# Nanobody substitutions against a bacterial WD40-like beta propeller repeat

Target, a bacterial WD40-like beta propeller repeat: MKKQNSKENESITIDNPYLGQKPPGSTPEVFAPGMVSTEHRDLSGFFTPDMKEFYFTRKDLETGKWSLIVFKYENSQWQKSVVGPRVGRPIIAPDGKTMHLGRDYMKRTNTGWSEVKSLGPMFNREDWGIMRLSSSTKGTYVFDDYKSNDVIRISTLKNGKREEPRLLGKEINTGKYTAHPFIAPDESYLIWDSERDGGYGKSDLYISFRQNDGSWGAAINMGDKINTTFGESGGYVTPDGKYLFYNSGDLENKDIFWVDAQVIENLKHK

Starting nanobody (numbered sequentially, not by an antibody scheme): QVQLVESGGGLVQAGGSLRLSCAASGSILNDNDVGWYRQAPGKQRELVAAILVFGDKDYADSVKGRFTLSRDNAKNTVYLQMNSLKPEDTAVYYCNVLYKSNYWGQGTQVTVSS

This is the structural model for those sequences.
Amino acid sequence: MKKQNSKENESITIDNPYLGQKPPGSTPEVFAPGMVSTEHRDLSGFFTPDMKEFYFTRKDLETGKWSLIVFKYENSQWQKSVVGPRVGRPIIAPDGKTMHLGRDYMKRTNTGWSEVKSLGPMFNREDWGIMRLSSSTKGTYVFDDYKSNDVIRISTLKNGKREEPRLLGKEINTGKYTAHPFIAPDESYLIWDSERDGGYGKSDLYISFRQNDGSWGAAINMGDKINTTFGESGGYVTPDGKYLFYNSGDLENKDIFWVDAQVIENLKHK
Amino acid sequence: QVQLVESGGGLVQAGGSLRLSCAASGSILNDNDVGWYRQAPGKQRELVAAILVFGDKDYADSVKGRFTLSRDNAKNTVYLQMNSLKPEDTAVYYCNVLYKSNYWGQGTQVTVSS
């Protein structure tokens, strides 16, 4: 008898997880060549919390159109379909019931996803350009704003009420092209991309760990195994906590990469 | 047939600035990723800056920190602000929708004197 007690704490197990791909170690690899990474431009991959759906965005290089694509695990097979046109830079909330689409969102329904809905006037402002909005389990939002010279803002819930967004501090908002934040579900860390002095190329992935006093710690470059002379963007950690996903490459040849999330623990312990 | 019109080039002293404009009829610039390319005499056309329809921007290493893209959707126009110009930036500059386009406009000449 295996040790997992399925009566109270059911874990989700599938026979060929991660689209049947062999997981990487500490050296990043292109994710799912031929399935996800193709001659088209394939970006922004994420899993639902049950690990049974993988979403990503594709620009068809023959038509120029961006689509949201899903692989769903059904009958021990990963089945591909098109969800619809791409909106913003999509990412799923920790509960799996909201897909964030920048300043917009979709809600999970019995048959798929709702129509695209606005987050309303607090976020849907003409003077802000939100590409990615990421959320924690507590309902904290972190999001970028390319129209304000590339900054990241945060909005918390306090007593069930959405706080007005505010700029994050200089630990985060230093450098150029600051964008694409990912907040850990438990808020223990924040990942983003930026071009900073001392980096490895264009944009690099950076991480900041939440401090005991609730502040964000110093920005840490995620290292030269992940960050290359190309641009790295859109860091994301799978809901099972095991893999870091991100985009890497030049503007014409970007792909989705993945690597063991052990890098995060290593950087936390210095 | 879609027409993309580049403008704003000229002769400028090294260290100077120019702002290039890319305009088109209809909504094609608003609906697509747009790139700025340049072609110096005797060289191939190279992508130097791109702005995606979703707001992401990227730049060639040779121009990063000096060139800035922006998009004005109300005017259906994309701009390339070029600061701290160097003689190496001398080229004809073209805009186009990104990838798989066979159409090119006349371009706009940028000449940077030392």

All structures and binding outcomes here come from computation rather than experiment.

## CDR2 and the CDR3 edge

Problem: What does Gly55Pro in CDR2 do to the starting design, our first baseline?

Solution: Predicted affinity is much lower. Gly55 only grazes target Met131 and Tyr146, and the proline variant has no reliable pose. The rigid ring may distort the loop.

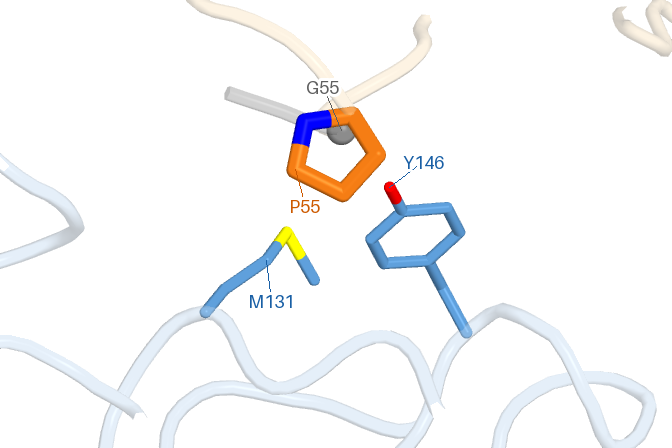
Gly55Pro overlaid on the earlier pose, with the old side chain gray, the new one orange and target Met131 and Tyr146 blue. In every panel, a dashed line is a polar contact in that particular model; the text follows the consensus of the predictions, so the two can differ.

Problem: How does Gly55Arg compare?

Solution: It is inferior by the score and also lacks a dependable pose. The site may need glycine's small size or backbone freedom.

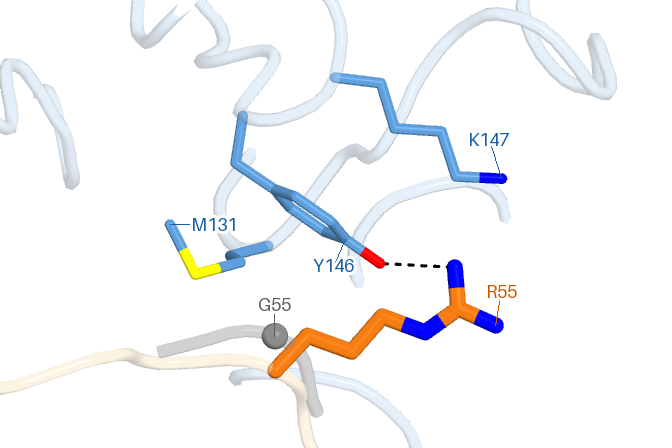
Gly55Arg with target Met131, Tyr146 and Lys147.

Problem: What follows from Asp58Glu + Tyr99Lys, in CDR2 and CDR3?

Solution: Predicted affinity is higher, making this the baseline. The longer Glu58 still packs against target Leu251 but trades a salt bridge to Lys202 for bridges to Arg41 and Lys254. Binder Asp61 takes over target Lys202. Position 99 moves from target Lys59 and Leu61 to Thr63. Neither substitution can be credited alone.

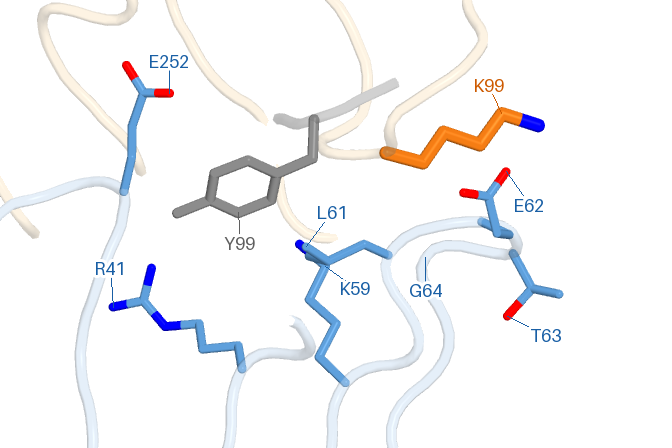
Tyr99Lys with target residues including Lys59, Leu61 and Thr63.

## CDR1 and the middle of CDR2

Problem: What is the effect of Asp31Ile in CDR1?

Solution: The predicted effect is negative. Neither residue touches the target consistently, so contacts do not explain it.

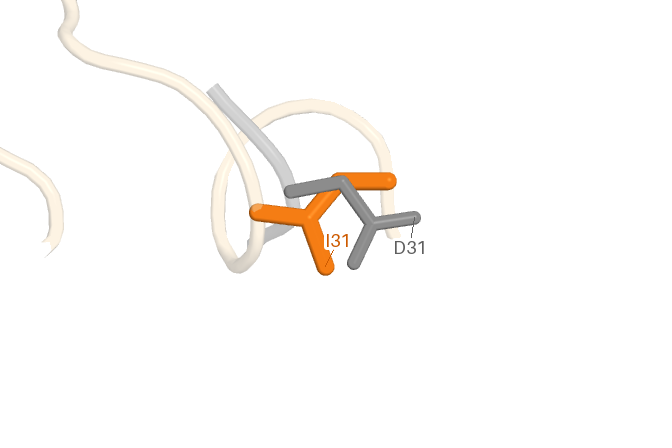
Asp31Ile, with no target residue close enough to draw.

Problem: How does Gly55Ser fare?

Solution: Predicted affinity is lower, although serine packs against target Tyr146 and hydrogen-bonds to it. With proline and arginine also losing, glycine's flexibility or compactness seems worth more than an added contact.

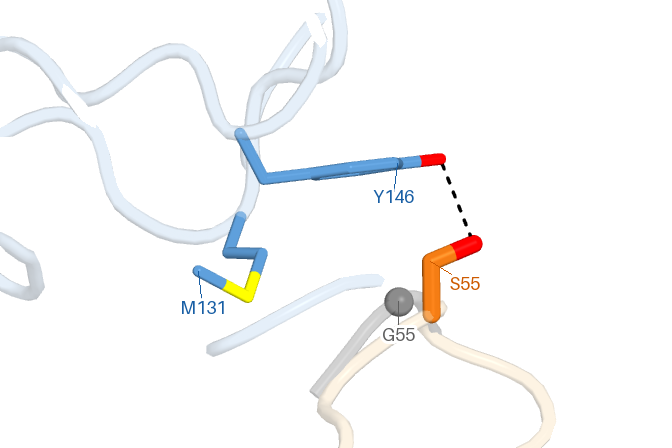
Gly55Ser with target Met131 and Tyr146.

Problem: What happens with Asp31Tyr?

Solution: This variant is far inferior by the score, and its placement is uncertain. Asp31 has no stable target contact to lose, so its role may be indirect.

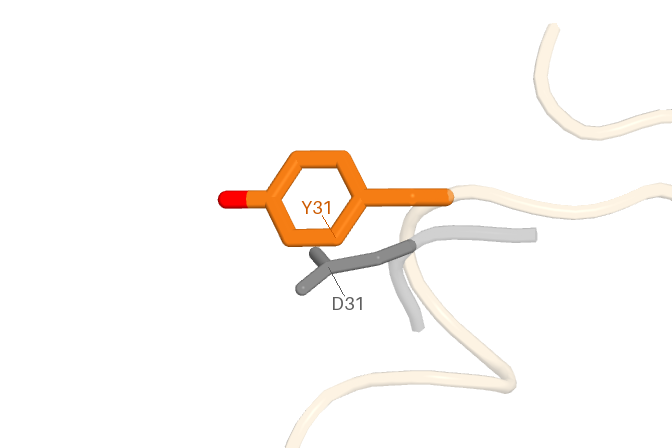
Asp31Tyr, with no target residue within drawing range.

Problem: What does Asp33Trp in CDR1 do?

Solution: The predicted effect is strongly negative, with no trustworthy pose. Asp33 forms a salt bridge with target Lys59 and a hydrogen bond with Trp66. A bulky, uncharged indole probably cannot replace that pairing.

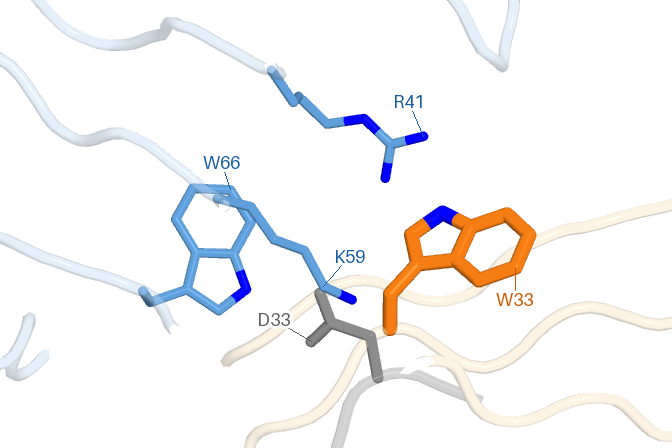
Asp33Trp with target Arg41, Lys59 and Trp66.

Problem: How does Lys57Arg in CDR2 compare?

Solution: It is superior by the score and becomes the baseline. Lys57 has no lasting contact, whereas arginine packs against target Tyr146 and forms a salt bridge with Asp150. Its broad, flat guanidinium group plausibly suits both partners. Binder Asp33 also gains packing against target Trp66.

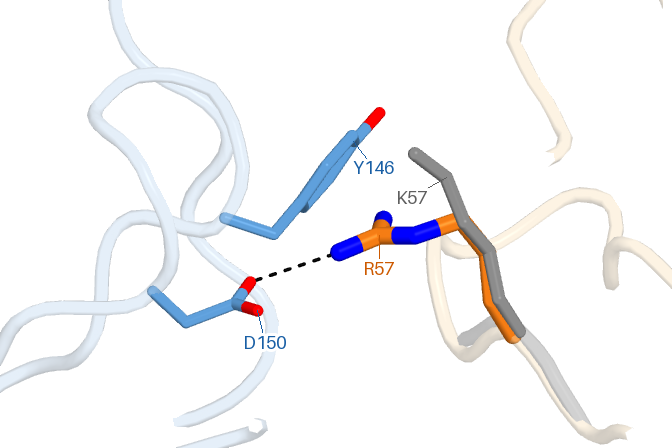
Lys57Arg with target Tyr146 and Asp150.

## Around target Glu62 and Trp66

Problem: What follows from Lys100Phe in CDR3?

Solution: Predicted affinity is much lower. Lys100 has a salt bridge and packing with target Glu62, plus a backbone hydrogen bond to Leu61. Phenylalanine lies against Thr63 and Gly64 instead. Binder Leu98 loses its backbone bond to target Lys59, and new framework contacts do not compensate. The positive charge may help position CDR3.

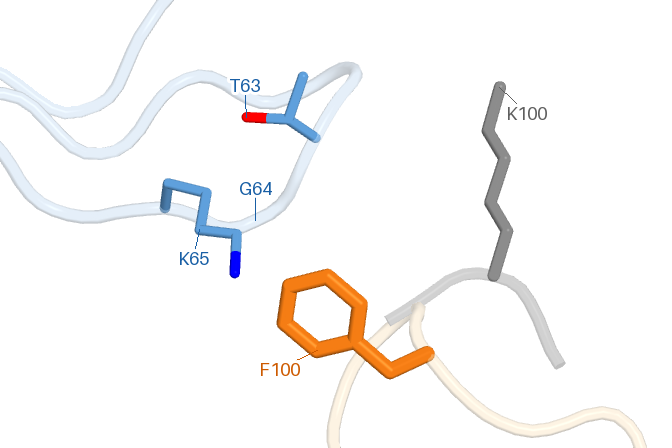
Lys100Phe with target Thr63, Gly64 and Lys65, the old binder overlaid on the new pose.

Problem: What is the effect of Leu52Glu in CDR2?

Solution: The predicted effect is positive, and this variant is the new baseline. Leucine only brushes target Trp66, while glutamate packs against it and forms a salt bridge with Arg86, apparently suiting a site both aromatic and basic. Binder Asn32 gains a hydrogen bond to target Lys65, though binder Phe54 leaves Trp66.

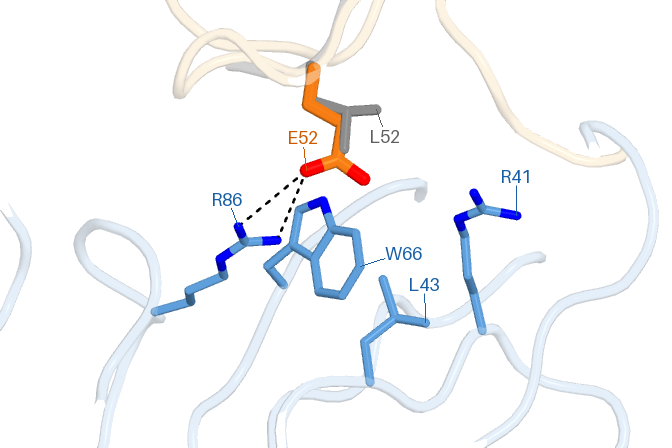
Leu52Glu with target Arg41, Leu43, Trp66 and Arg86.

Problem: How does Glu52Asp fare?

Solution: It is far inferior by the score. Aspartate loses target Trp66 and Arg86 and only skims Lys254. The charge is the same, but one methylene less seems to leave it short of its partners.

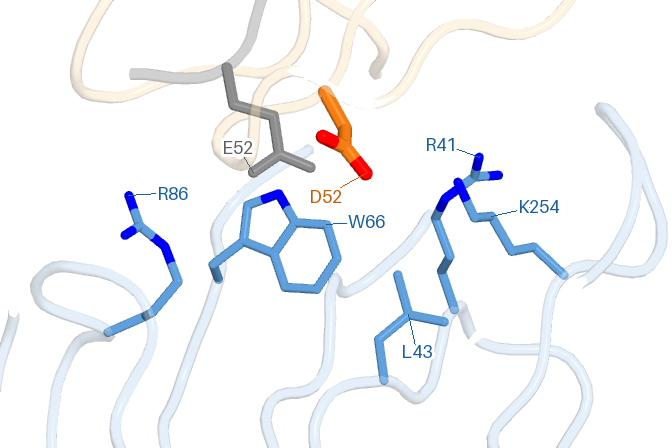
Glu52Asp with target residues including Trp66, Arg86 and Lys254.

Problem: What happens with Val53Pro + Lys99Ile, in CDR2 and CDR3?

Solution: Predicted affinity is lower. Pro53 packs against target Trp66, where valine has no regular contact, but Ile99 trades packing on Thr63 for a faint touch of Thr63 and Gly64. Despite added packing elsewhere, hydrogen bonds from binder Asn32 and Lys100 to target Lys65 and Leu61 disappear. Either substitution could be responsible.

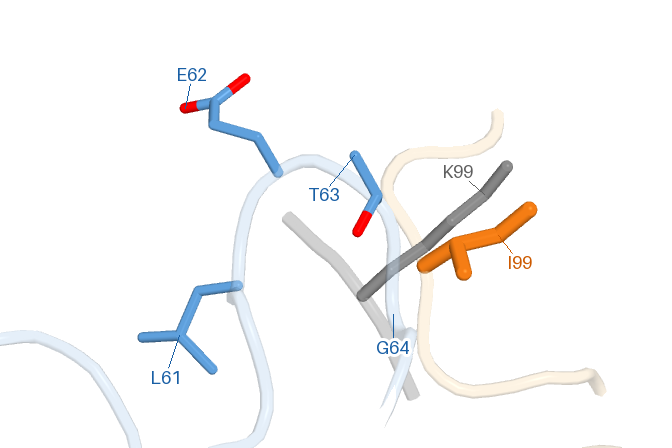
Lys99Ile with target Leu61, Glu62, Thr63 and Gly64.

## Around target Lys59 and its neighbors

Problem: What does Asp33Trp do on the current baseline?

Solution: Predicted affinity is again much lower. Tryptophan packs against target Lys59 and Leu251 but gives up the Lys59 salt bridge and both Trp66 contacts. Binder Glu58 loses target Arg41, and binder Asn32 and Leu98 lose their hydrogen bonds, suggesting that the bulk disturbs the surroundings.

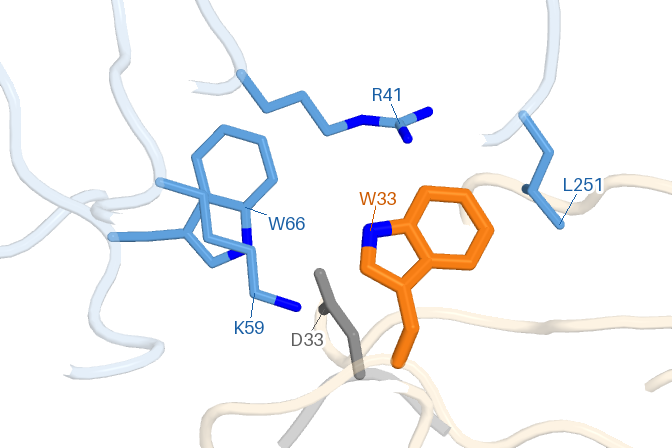
Asp33Trp with target Arg41, Lys59, Trp66 and Leu251.

Problem: How does Asp33Tyr compare?

Solution: The predicted effect is strongly negative, and no convincing pose emerges. Like tryptophan, tyrosine replaces a compact acid with a neutral ring, probably a poor partner for target Lys59.

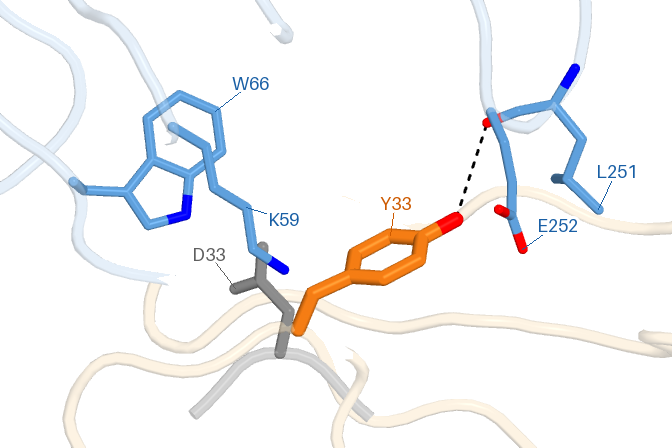
Asp33Tyr with target Lys59, Trp66, Leu251 and Glu252.

Problem: What follows from Asn32Lys + Glu52Ile, in CDR1 and CDR2?

Solution: The pair is far inferior by the score. Position 32 loses its hydrogen bond to target Lys65, which a lysine might repel. Ile52 keeps Trp66 packing but cannot form the Arg86 salt bridge. The two costs cannot be separated.

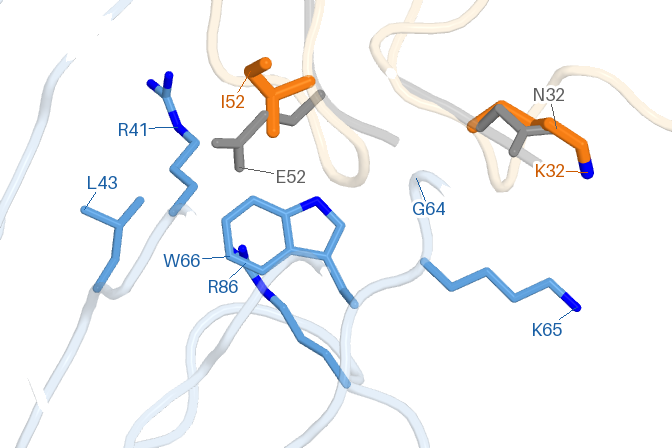
Asn32Lys + Glu52Ile with target residues including Lys65, Trp66 and Arg86.

## The ends of CDR2 and CDR3

Problem: What is the effect of Arg57Asp + Glu58Gln?

Solution: Predicted affinity is much lower, and the pose changes. Position 57, its charge reversed, leaves target Asp150 for a salt bridge with Lys202. Neutral Gln58 keeps Leu251 but loses the bridges to Arg41 and Lys254. The original charges probably help orient the nanobody, though their separate shares are unknown.

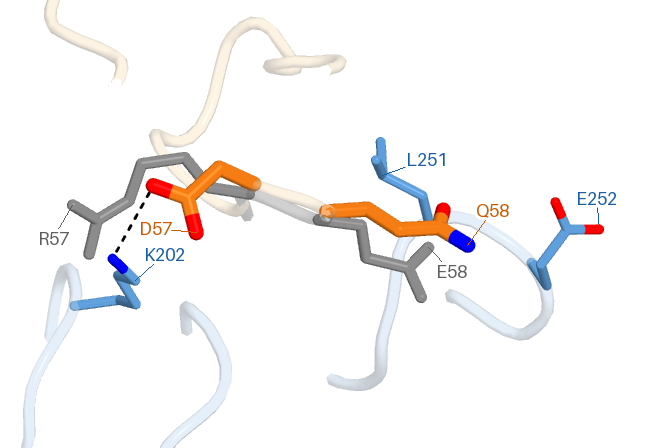
Arg57Asp + Glu58Gln with target Lys202, Leu251 and Glu252, the old binder overlaid on the new pose.

Problem: How does Lys99Asp fare?

Solution: The predicted effect is negative. Aspartate leaves target Thr63, packs against Lys59 and Gly64, and forms a salt bridge with Lys59. However, binder Leu98 and Lys100 lose their backbone hydrogen bonds, and Asn32 loses target Lys65. The new bridge may pull CDR3 out of place.

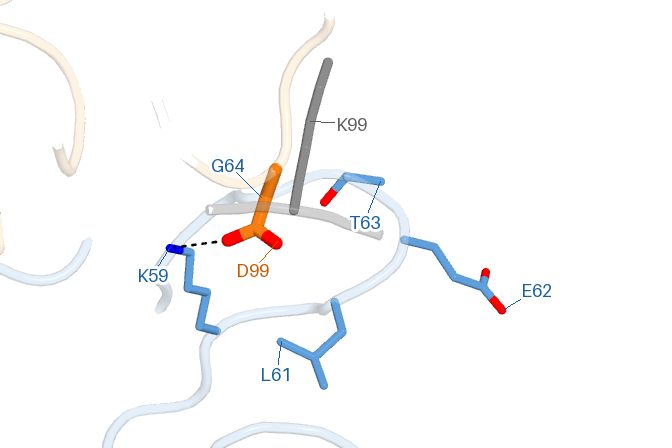
Lys99Asp with target residues including Lys59, Thr63 and Gly64.

## What this target wants

The best design carries Leu52Glu + Lys57Arg + Asp58Glu + Tyr99Lys. Its predicted affinity is much higher than the starting design's, and its modelled interface is moderately confident.

Final nanobody: QVQLVESGGGLVQAGGSLRLSCAASGSILNDNDVGWYRQAPGKQRELVAAIEVFGDREYADSVKGRFTLSRDNAKNTVYLQMNSLKPEDTAVYYCNVLKKSNYWGQGTQVTVSS

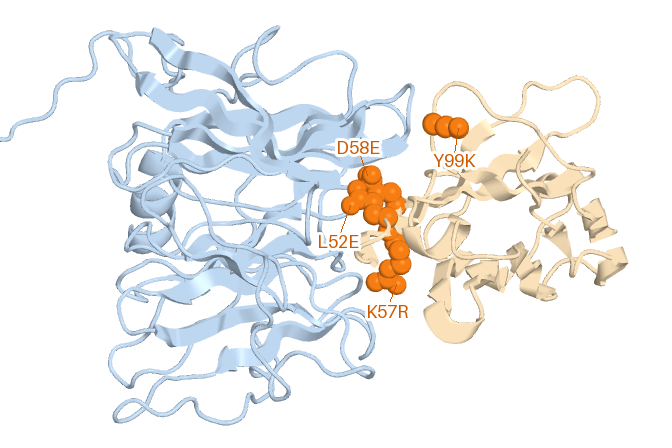
The final complex, target pale blue and binder pale orange, with side chains that differ from the start as orange spheres.

The predictions favor acids of suitable length facing the target's basic residues: binder Asp33 for target Lys59 and Trp66, Glu52 for Arg86 and Trp66, and Glu58 for Arg41 and Lys254, although position 58 is never tested alone. They also favor arginine at 57, opposite target Asp150, and lysine at 100, beside target Glu62. Binder Asn32 and Lys99 accompany a CDR3 whose backbone bonds to target Lys59 and Leu61.

Other binder positions contribute in the model but go untested. Phe54 covers target residues 86 to 88, Tyr59 meets Tyr177, and Leu47 meets Leu251. Asp56, Asp61 and Lys64 pair with target Arg89, Lys202 and Glu195, respectively.

The predictions argue against replacing binder Gly55, hydrophobic residues at 31, aromatic rings at 33 or 100, a shorter acid at 52, and aspartate at 99. An added contact is not favored when it comes at the cost of established salt bridges and backbone hydrogen bonds.